An arginine projecting from a helix is the most distinctive residue of this site on a DUF4913 domain-containing protein. Its guanidinium tip is charged, but its long stem offers a surface for nonpolar side chains. The starting design was a 66-residue minibinder. All structures and binding effects described here were computed, not measured.

Target sequence: MTSPSAGTGREEFPEEFQEESVEDIRRDEESAARPAELFYGNVGEFVTERFVHFVSRPAPGSGRVWCPEWYRHAEALSRLDSLWRAWEALRWDAGLGMSNWWVHHLDPTVRALLDPVTGPFARCVDGHSSPEPLPVETPPAELFVDQRLPTSRNPFALD

Starting binder: MLTDADVEGFSELAQLFELYVREENGGEVTEEQLAIYNELMEAYRNSPLRGKPGAPFFSRLRRRRR

Modelled complex:
């Protein structure tokens, strides 16, 4: 093998993400064919070079806001990554691929991101503003049954 | 060329990363976390489990640290 060894897919998962699949990842790289060529190299290129040209700048006063630092929002990164990869797959479908992409991927993504009430950018009116998560209290344990475990309760016995 | 199954798999991985960032920083992505994102996407892209039904890549992947 003549490939440079630095930065290969043989590297360990980040410490936050470890599991037995690490061996699968390394084995995959040794035996796998290279993936088909992408049109864009990453989601950042896709957003900068394509996405922003398909979305009109929101009208002033509409409440719809785009954050130029979109990549600092986990929701936006997730949604735009998925949109990009859907575009990469659907562009090969000469029939209805791009119509599918518009109706089922682009339009819903734009609605979610630019929603003036629920969107991740709603507070970014004067530049990036950090997201705020929904507050939550931990439910009392007895309110929700763990669906992975069989119930052992016997209606004729007190446990 | 990305299949529908590939797109779905990458979407699941992006959502796993989103969950991680939401739990760590309330949804604010740092430069260090973008590096983690890139490593996860590269690992999945190169995996023979890519696009496999039932998301076997993800069923074994979970966070070890909080």
């Amino acid at each position: 093998m003549t490939s440079p060894s630095a930065g290969t897919g043989r590297e360990e998962f980040p410490e936050e993400f470890q599991e037995e699949s690490v061996e699968d990842i390394r084995r995959d790289e040794e035996s796998a064919a290279r993936p088909a060529e992408l049109f864009y190299g990453n989601v950042g290129e896709f957003v900068t070079e394509r996405f922003v040209h398909f979305v009109s700048r929101p009208a002033p006063g509409s409440g719809r806001v785009w954050c130029p630092e979109w990549y600092r929002h986990a929701e936006a990164l997730s949604r735009l990554d998925s949109l990009w990869r859907a575009w990469e797959a659907l562009r090969w479908d000469a029939g209805l691929g791009m119509s599918n992409w518009w109706v089922h991927h682009l339009d819903p993504t734009v609605r979610a991101l630019l929603d003036p009430v629920t969107g991740p950018f709603a507070r970014c009116v004067d530049g990036h503003s950090s997201p705020e998560p929904l507050p939550v209290e931990t439910p009392p344990a007895e309110l929700f049954v763990d669906q992975r475990l069989p119930t052992s309760r016997n209606p004729f016995a007190l446990d | 060329m990305l299949t529908d199954a590939d797109v779905e798999g990458f979407s699941e991985l992006a959502q796993l990363f989103e969950l991680y960032v939401r739990e760590e920083n309330g949804g604010e992505v740092t430069e260090e976390q973008l590096a983690i994102y890139n490593e996860l996407m590269e690992a999945y892209r190169n995996s023979p489990l890519r696009g496999k039904p039932g998301a076997p890549f993800f069923s074994r992947l979970r966070r070890r640290r909080r």

That arginine, the target's Arg85, touched the binder's Leu2, Val7 and Phe10. Each trial altered the current lead, initially the starting design. Throughout, replaced residues belong to the binder and their contact partners to the target.

Trial 1 changed Tyr20 to Phe, Arg22 to Glu, Glu28 to Asp and Tyr37 to Leu. Tyr20 had touched the target's Phe17, Arg22 and Glu28 had formed salt bridges with Glu75 and Arg72 respectively, and Tyr37 had hydrogen-bonded to Asp81. The set was predicted to be severely damaging. No reliable pose emerged, possibly because Glu22 would repel Glu75 and leucine lacks tyrosine's hydroxyl.

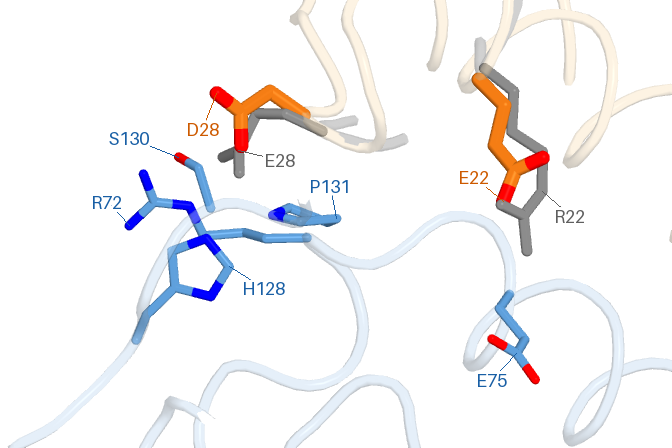
Glu28 to Asp and Arg22 to Glu, overlaid on the lead's pose near Arg72 and Glu75, with old side chains gray, new ones orange and target residues blue. Only one of the repeated predictions is pictured each time, with dashes for its possible hydrogen bonds; a bond that most other predictions lack is treated as absent in the text.

Trial 2 changed Gly27 to Gln, Arg60 to Trp, Arg62 to Gln and Arg64 to Lys. Gly27 had made a backbone hydrogen bond with Ala74, while the arginines lay along the target's Glu16 to Glu20 stretch. The variant was predicted to bind far worse. Its placement was uncertain; the loop may need glycine's backbone freedom.

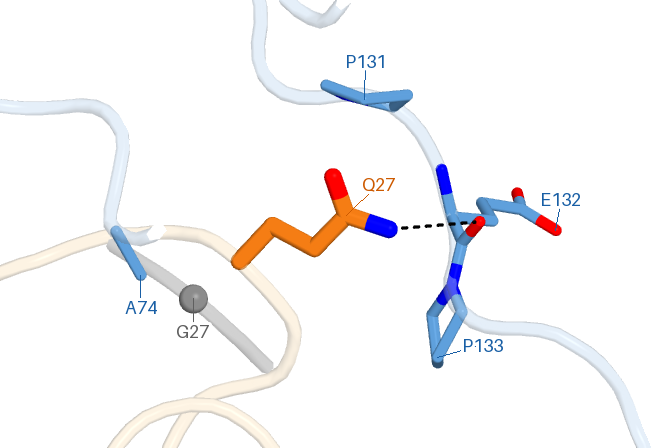
Gly27 to Gln, with target Ala74, Pro131, Glu132 and Pro133.

In trial 3, the replacements were Val29 to Thr, Tyr37 to Pro, Leu40 to Ile and Arg63 to Lys. Val29 had bonded to Arg72 through its backbone, and the others had touched Asp81, Phe13 and the target's Phe17, respectively. Much worse binding was predicted, with no dependable pose. Proline lacks an amide hydrogen and could have disrupted the second helix.

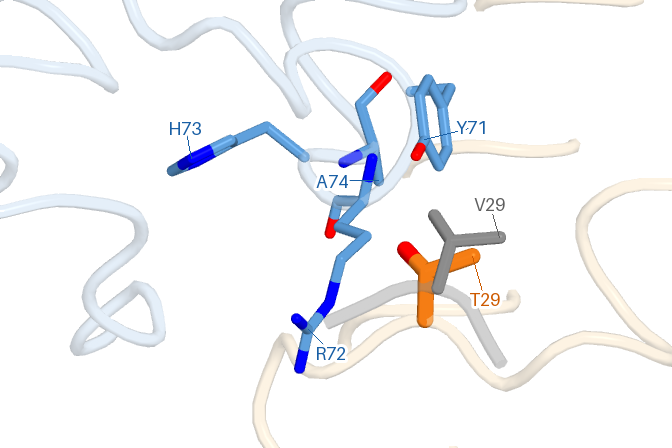
Val29 to Thr, overlaid on the lead's pose beside target Arg72 and Ala74.

Trial 4 combined Glu18 to Tyr, Gly27 to Leu, Leu40 to Val and Phe57 to Tyr. Glu18 had hydrogen-bonded to Ser78, Gly27 to Ala74, Leu40 had touched Phe13, and Phe57 had grazed Ser21. Together they were predicted to be highly damaging. The complex was unresolved, perhaps because bulky side chains crowded Ala74.

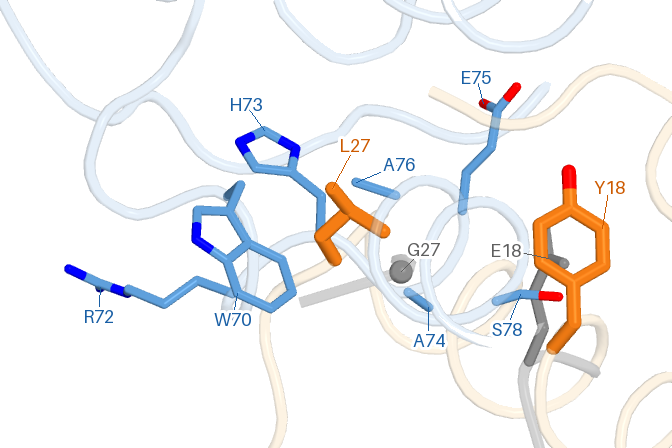
Glu18 to Tyr and Gly27 to Leu, overlaid on the lead's pose near target Ala74, Glu75 and Ser78.

Trial 5 changed only Ile36, which rested on the target's Phe17, to Leu. This was predicted to be severely damaging. No credible pose remained, and the contacts do not explain why so mild a replacement mattered.

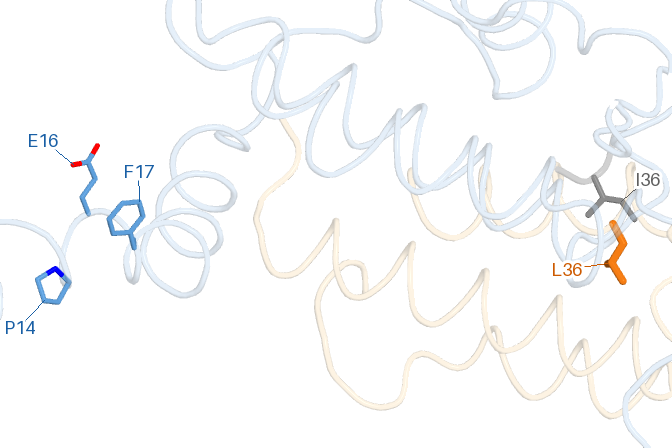
Ile36 to Leu, with target Pro14, Glu16 and Phe17.

Trial 6 changed Ala14 to Met, Glu18 to Ala, Arg60 to Tyr and Leu61 to Glu. The first two had contacted Ser78, the others Glu20 and the target's Phe17. The design was predicted to bind much worse and could not be placed reliably. Methionine may have been too large, and alanine cannot supply glutamate's hydrogen bond.

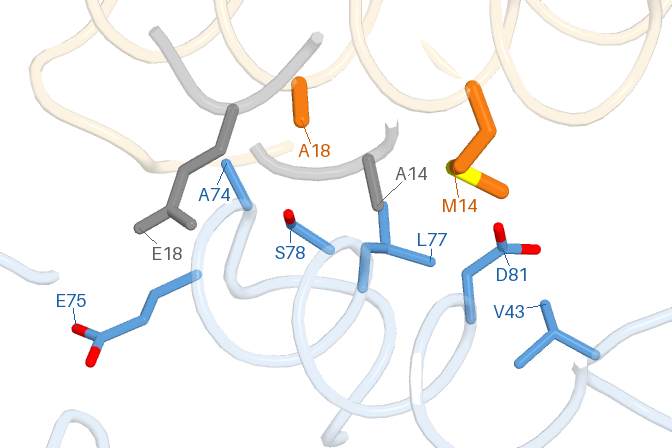
Glu18 to Ala and Ala14 to Met, with target Glu75, Ser78 and Asp81.

Trial 7 changed Leu34 to Phe, Gly54 to Ala, Arg62 to Met and Arg66 to Gln. Leu34 had grazed Tyr71 and Leu77, Arg62 had brushed the target's Glu16 region, and the others had no steady partners. This set was predicted to be strongly advantageous and became the current lead. The pose shifted, Phe34 settled against Tyr71, and the binder's Arg50 gained a salt bridge with Glu37. The other new residues made no lasting contact. Aromatic packing or a helix stabilized by alanine may have helped, but neither was isolated.

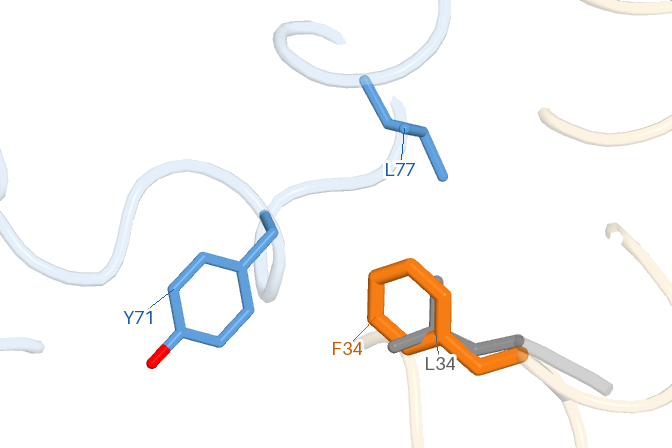
Leu34 to Phe, with target Tyr71 and Leu77.

Trial 8 brought Leu2 to Arg, Ser11 to Met, Ala14 to Ile and Glu18 to Lys. Leu2 had touched Leu38 and Arg85, Ser11 had hydrogen-bonded to Ser82, and Ala14 and Glu18 had met Ser78. Far worse binding was predicted, without a trustworthy pose. Lysine might have complemented nearby Glu75, but charge repulsion at Arg85 and lost hydrogen bonds could have outweighed that.

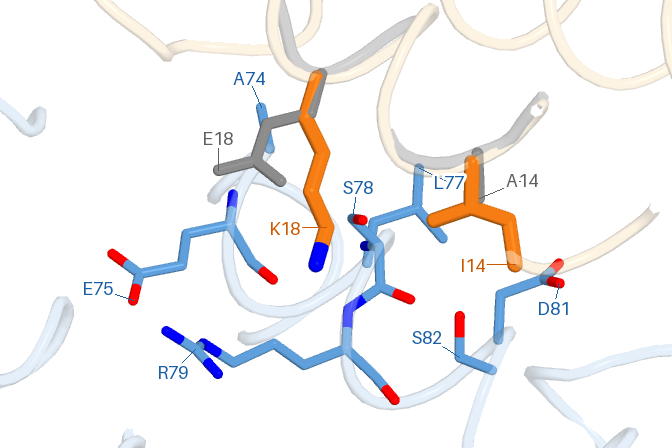
Glu18 to Lys and Ala14 to Ile, overlaid on the lead's pose near target Glu75, Ser78 and Asp81.

Trial 9 changed only Leu2, lying against Leu38 and Arg85, to Met. The variant was predicted to bind better and became the current lead. Methionine kept both partners and added Glu88 and Ala89, probably through its longer, flexible chain.

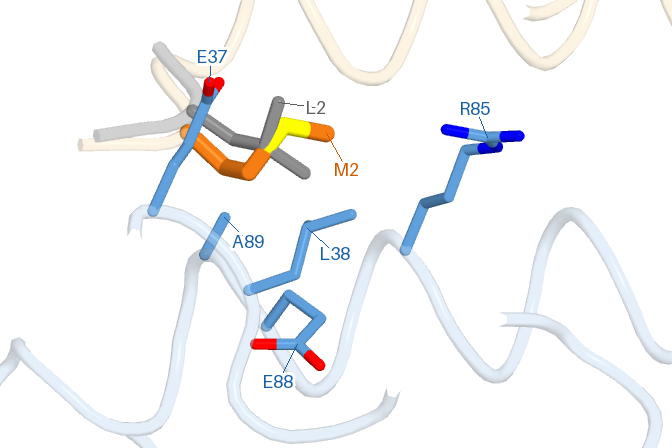
Leu2 to Met, with target Leu38, Arg85, Glu88 and Ala89.

Trial 10 changed Phe10 to Thr, Gly26 to Ile, Glu28 to Met and Arg50 to Leu. Phe10 had covered Arg85, Gly26 had skimmed Pro131 to Pro133, and Glu28 and Arg50 had paired with Arg72 and Glu37. The combination was predicted to be very damaging. No pose was convincing, plausibly because neither salt bridge could form.

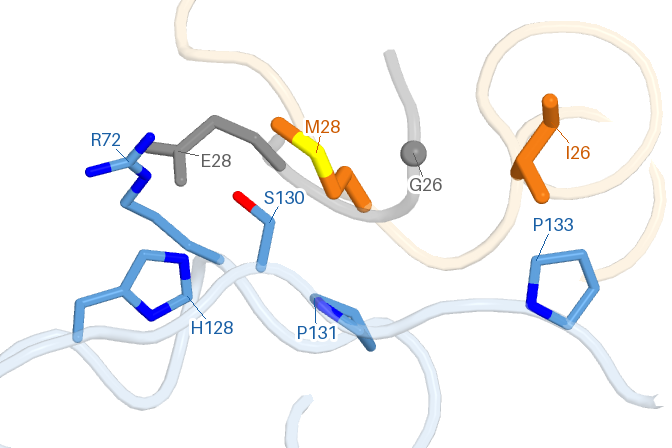
Glu28 to Met and Gly26 to Ile, with target Arg72, His128 and Pro131.

In trial 11 came Val7 to Ile, Phe10 to Leu, Phe17 to Tyr and Glu18 to Ala. The first two had touched Arg85, the binder's Phe17 had met Leu77, and Glu18 had bonded to Ser78. The design was predicted to bind far worse, its position left uncertain. Losing the Ser78 bond was one possible cause.

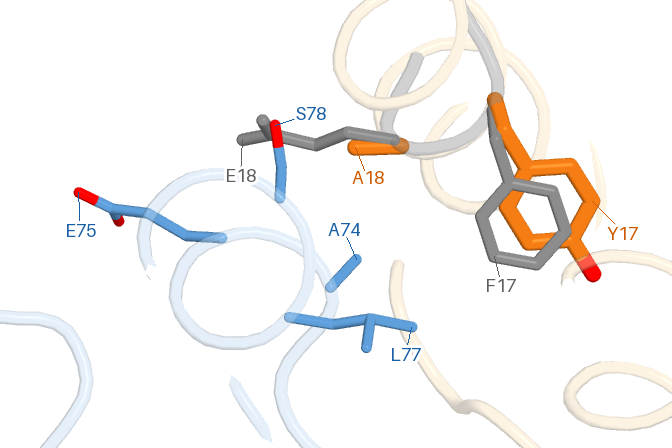
Glu18 to Ala and Phe17 to Tyr, overlaid on the lead's pose near target Leu77 and Ser78.

Trial 12 changed Met2, Glu18, Val29 and Phe34 each to Leu. Their partners had included Arg85, Ser78, Arg72 and Tyr71, respectively. These replacements were predicted to be heavily damaging, and no firm pose appeared. Leucine had been accommodated at positions 2 and 34 before, so suspicion fell on 18 and 29.

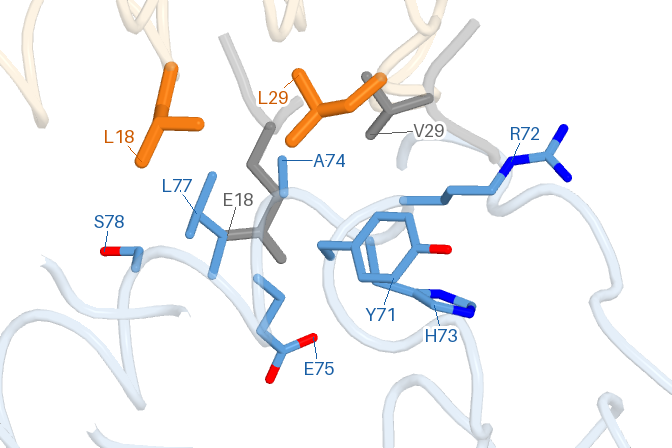
Val29 to Leu and Glu18 to Leu, with target Arg72, Ala74 and Ser78.

Trial 13 changed Val7 to Ala, Ser11 to Asn, Ala14 to Ser and Met41 to Ile. Val7 had touched Arg85 and Ala86, Ser11 had bonded to Ser82, Ala14 had met Ser78 and Asp81, and Met41 had grazed Asp81 and Arg85. Much worse binding was predicted. Ala7 made no steady contact, the other three only brushed the target, and the binder's Met2 lost Arg85. The first helix had apparently loosened its hold.

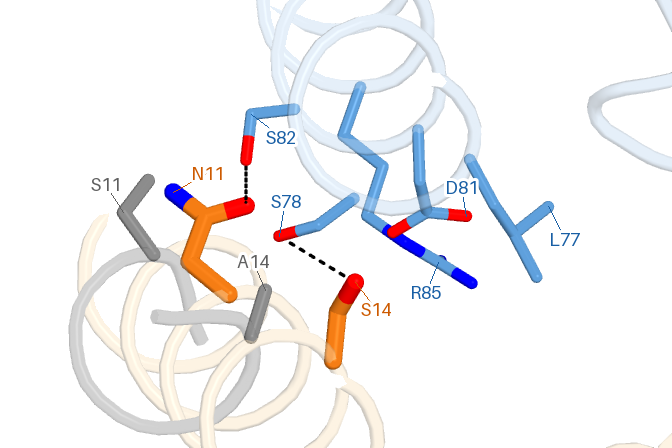
Ala14 to Ser and Ser11 to Asn, with target Ser78, Asp81 and Ser82.

Trial 14 changed Met2 to His, Phe10 to Trp, Ser11 to Trp and Arg22 to Ile. Met2 and Phe10 had contacted Arg85, Ser11 had bonded to Ser82, and Arg22 had paired with Glu75. The set was predicted to be severely damaging, leaving no reliable pose. The tryptophans may have crowded the interface, while isoleucine could form no salt bridge.

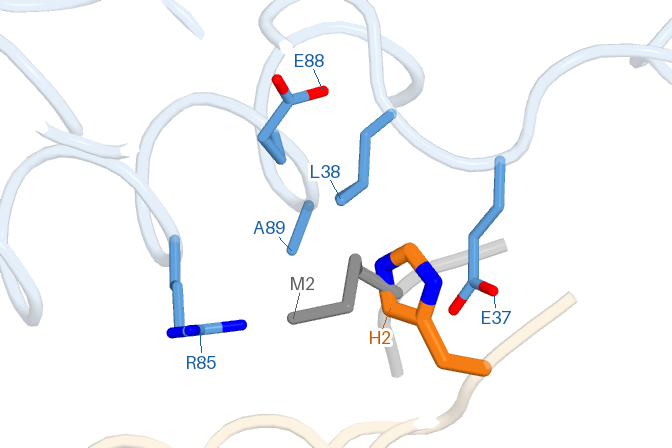
Met2 to His, overlaid on the lead's pose near target Leu38, Arg85 and Ala89.

Trial 15 changed Met2 to Leu, Leu19 to Ala, Ala35 to Glu and Arg45 to Ser. Met2 had touched Leu38, Arg85, Glu88 and Ala89, Arg45 had grazed Glu37, and the others lacked steady partners. The variant was predicted to bind better and became the current lead. Leu2 traded Glu88 for Glu37, the other new residues held no steady contact, and the binder's Tyr37 stopped packing against Asp81 but kept its hydrogen bond. Since methionine had been favored in trial 9, the gain may have come from outside the interface.

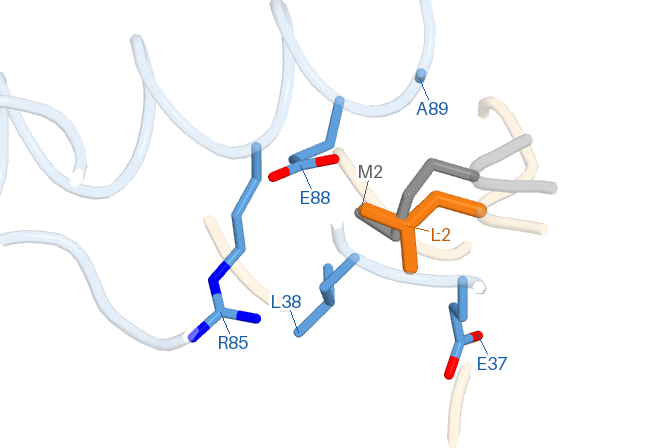
Met2 to Leu, with target Glu37, Leu38, Arg85 and Ala89.

Trial 16 changed only Phe34, which rested on Tyr71 and Leu77, to Leu. This was predicted to be tolerated, with about equal binding, and the current lead stayed. Leucine merely grazed both partners, while the binder's Tyr37 regained its packing on Asp81, perhaps compensating. The ring alone therefore probably did not explain trial 7.

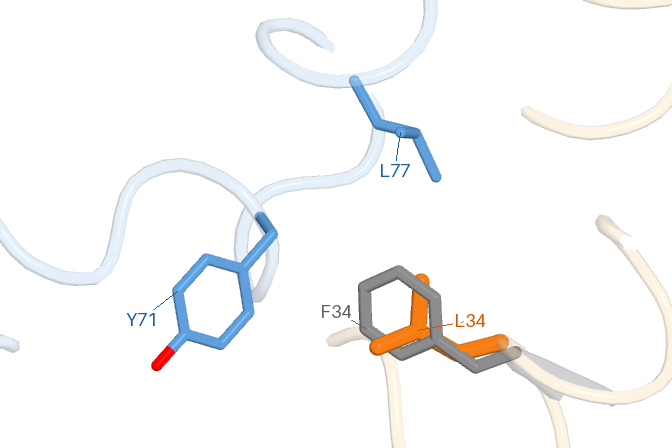
Phe34 to Leu, with target Tyr71 and Leu77.

The best design overall came from trial 15, with a confidently modelled interface and far better predicted binding than the start. It carried Ala19, Phe34, Glu35, Ser45, Ala54, Met62 and Gln66, with Leu2 restored.

Final binder: MLTDADVEGFSELAQLFEAYVREENGGEVTEEQFEIYNELMEAYSNSPLRGKPAAPFFSRLMRRRQ

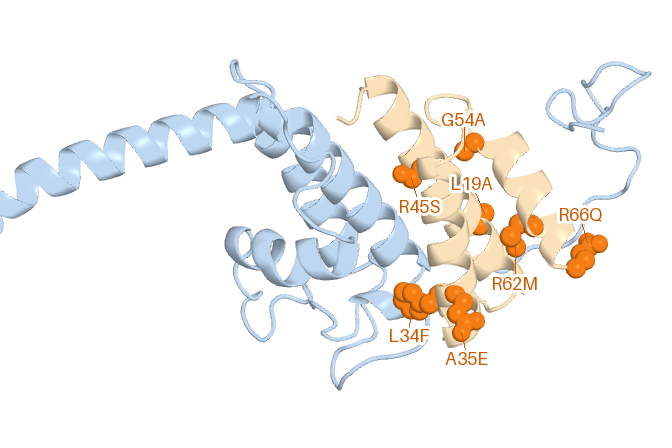
The final complex, with the target pale blue, the binder pale orange and side chains differing from the start as orange spheres.

The predictions favor nonpolar binder residues around the target's Arg85: leucine or methionine at 2, with Val7 and Phe10. Along the same target helix, they favor Ser11 bonding to Ser82, a small Ala14 and a hydrogen-bonding Glu18 at Ser78, and Tyr37 bonding to Asp81. The binder's Phe17 covered Leu77, and position 34 accepted phenylalanine or leucine beside Tyr71. Binder Arg22, Glu28 and Arg50 complemented the target's Glu75, Arg72 and Glu37, while Gly27 and Val29 supplied backbone bonds to Ala74 and Arg72.

The predictions disfavor removing those polar partners or adding bulk at positions 11, 14 and 27. Because these warnings come from combined replacements, they apply more firmly to the pattern than to any single residue.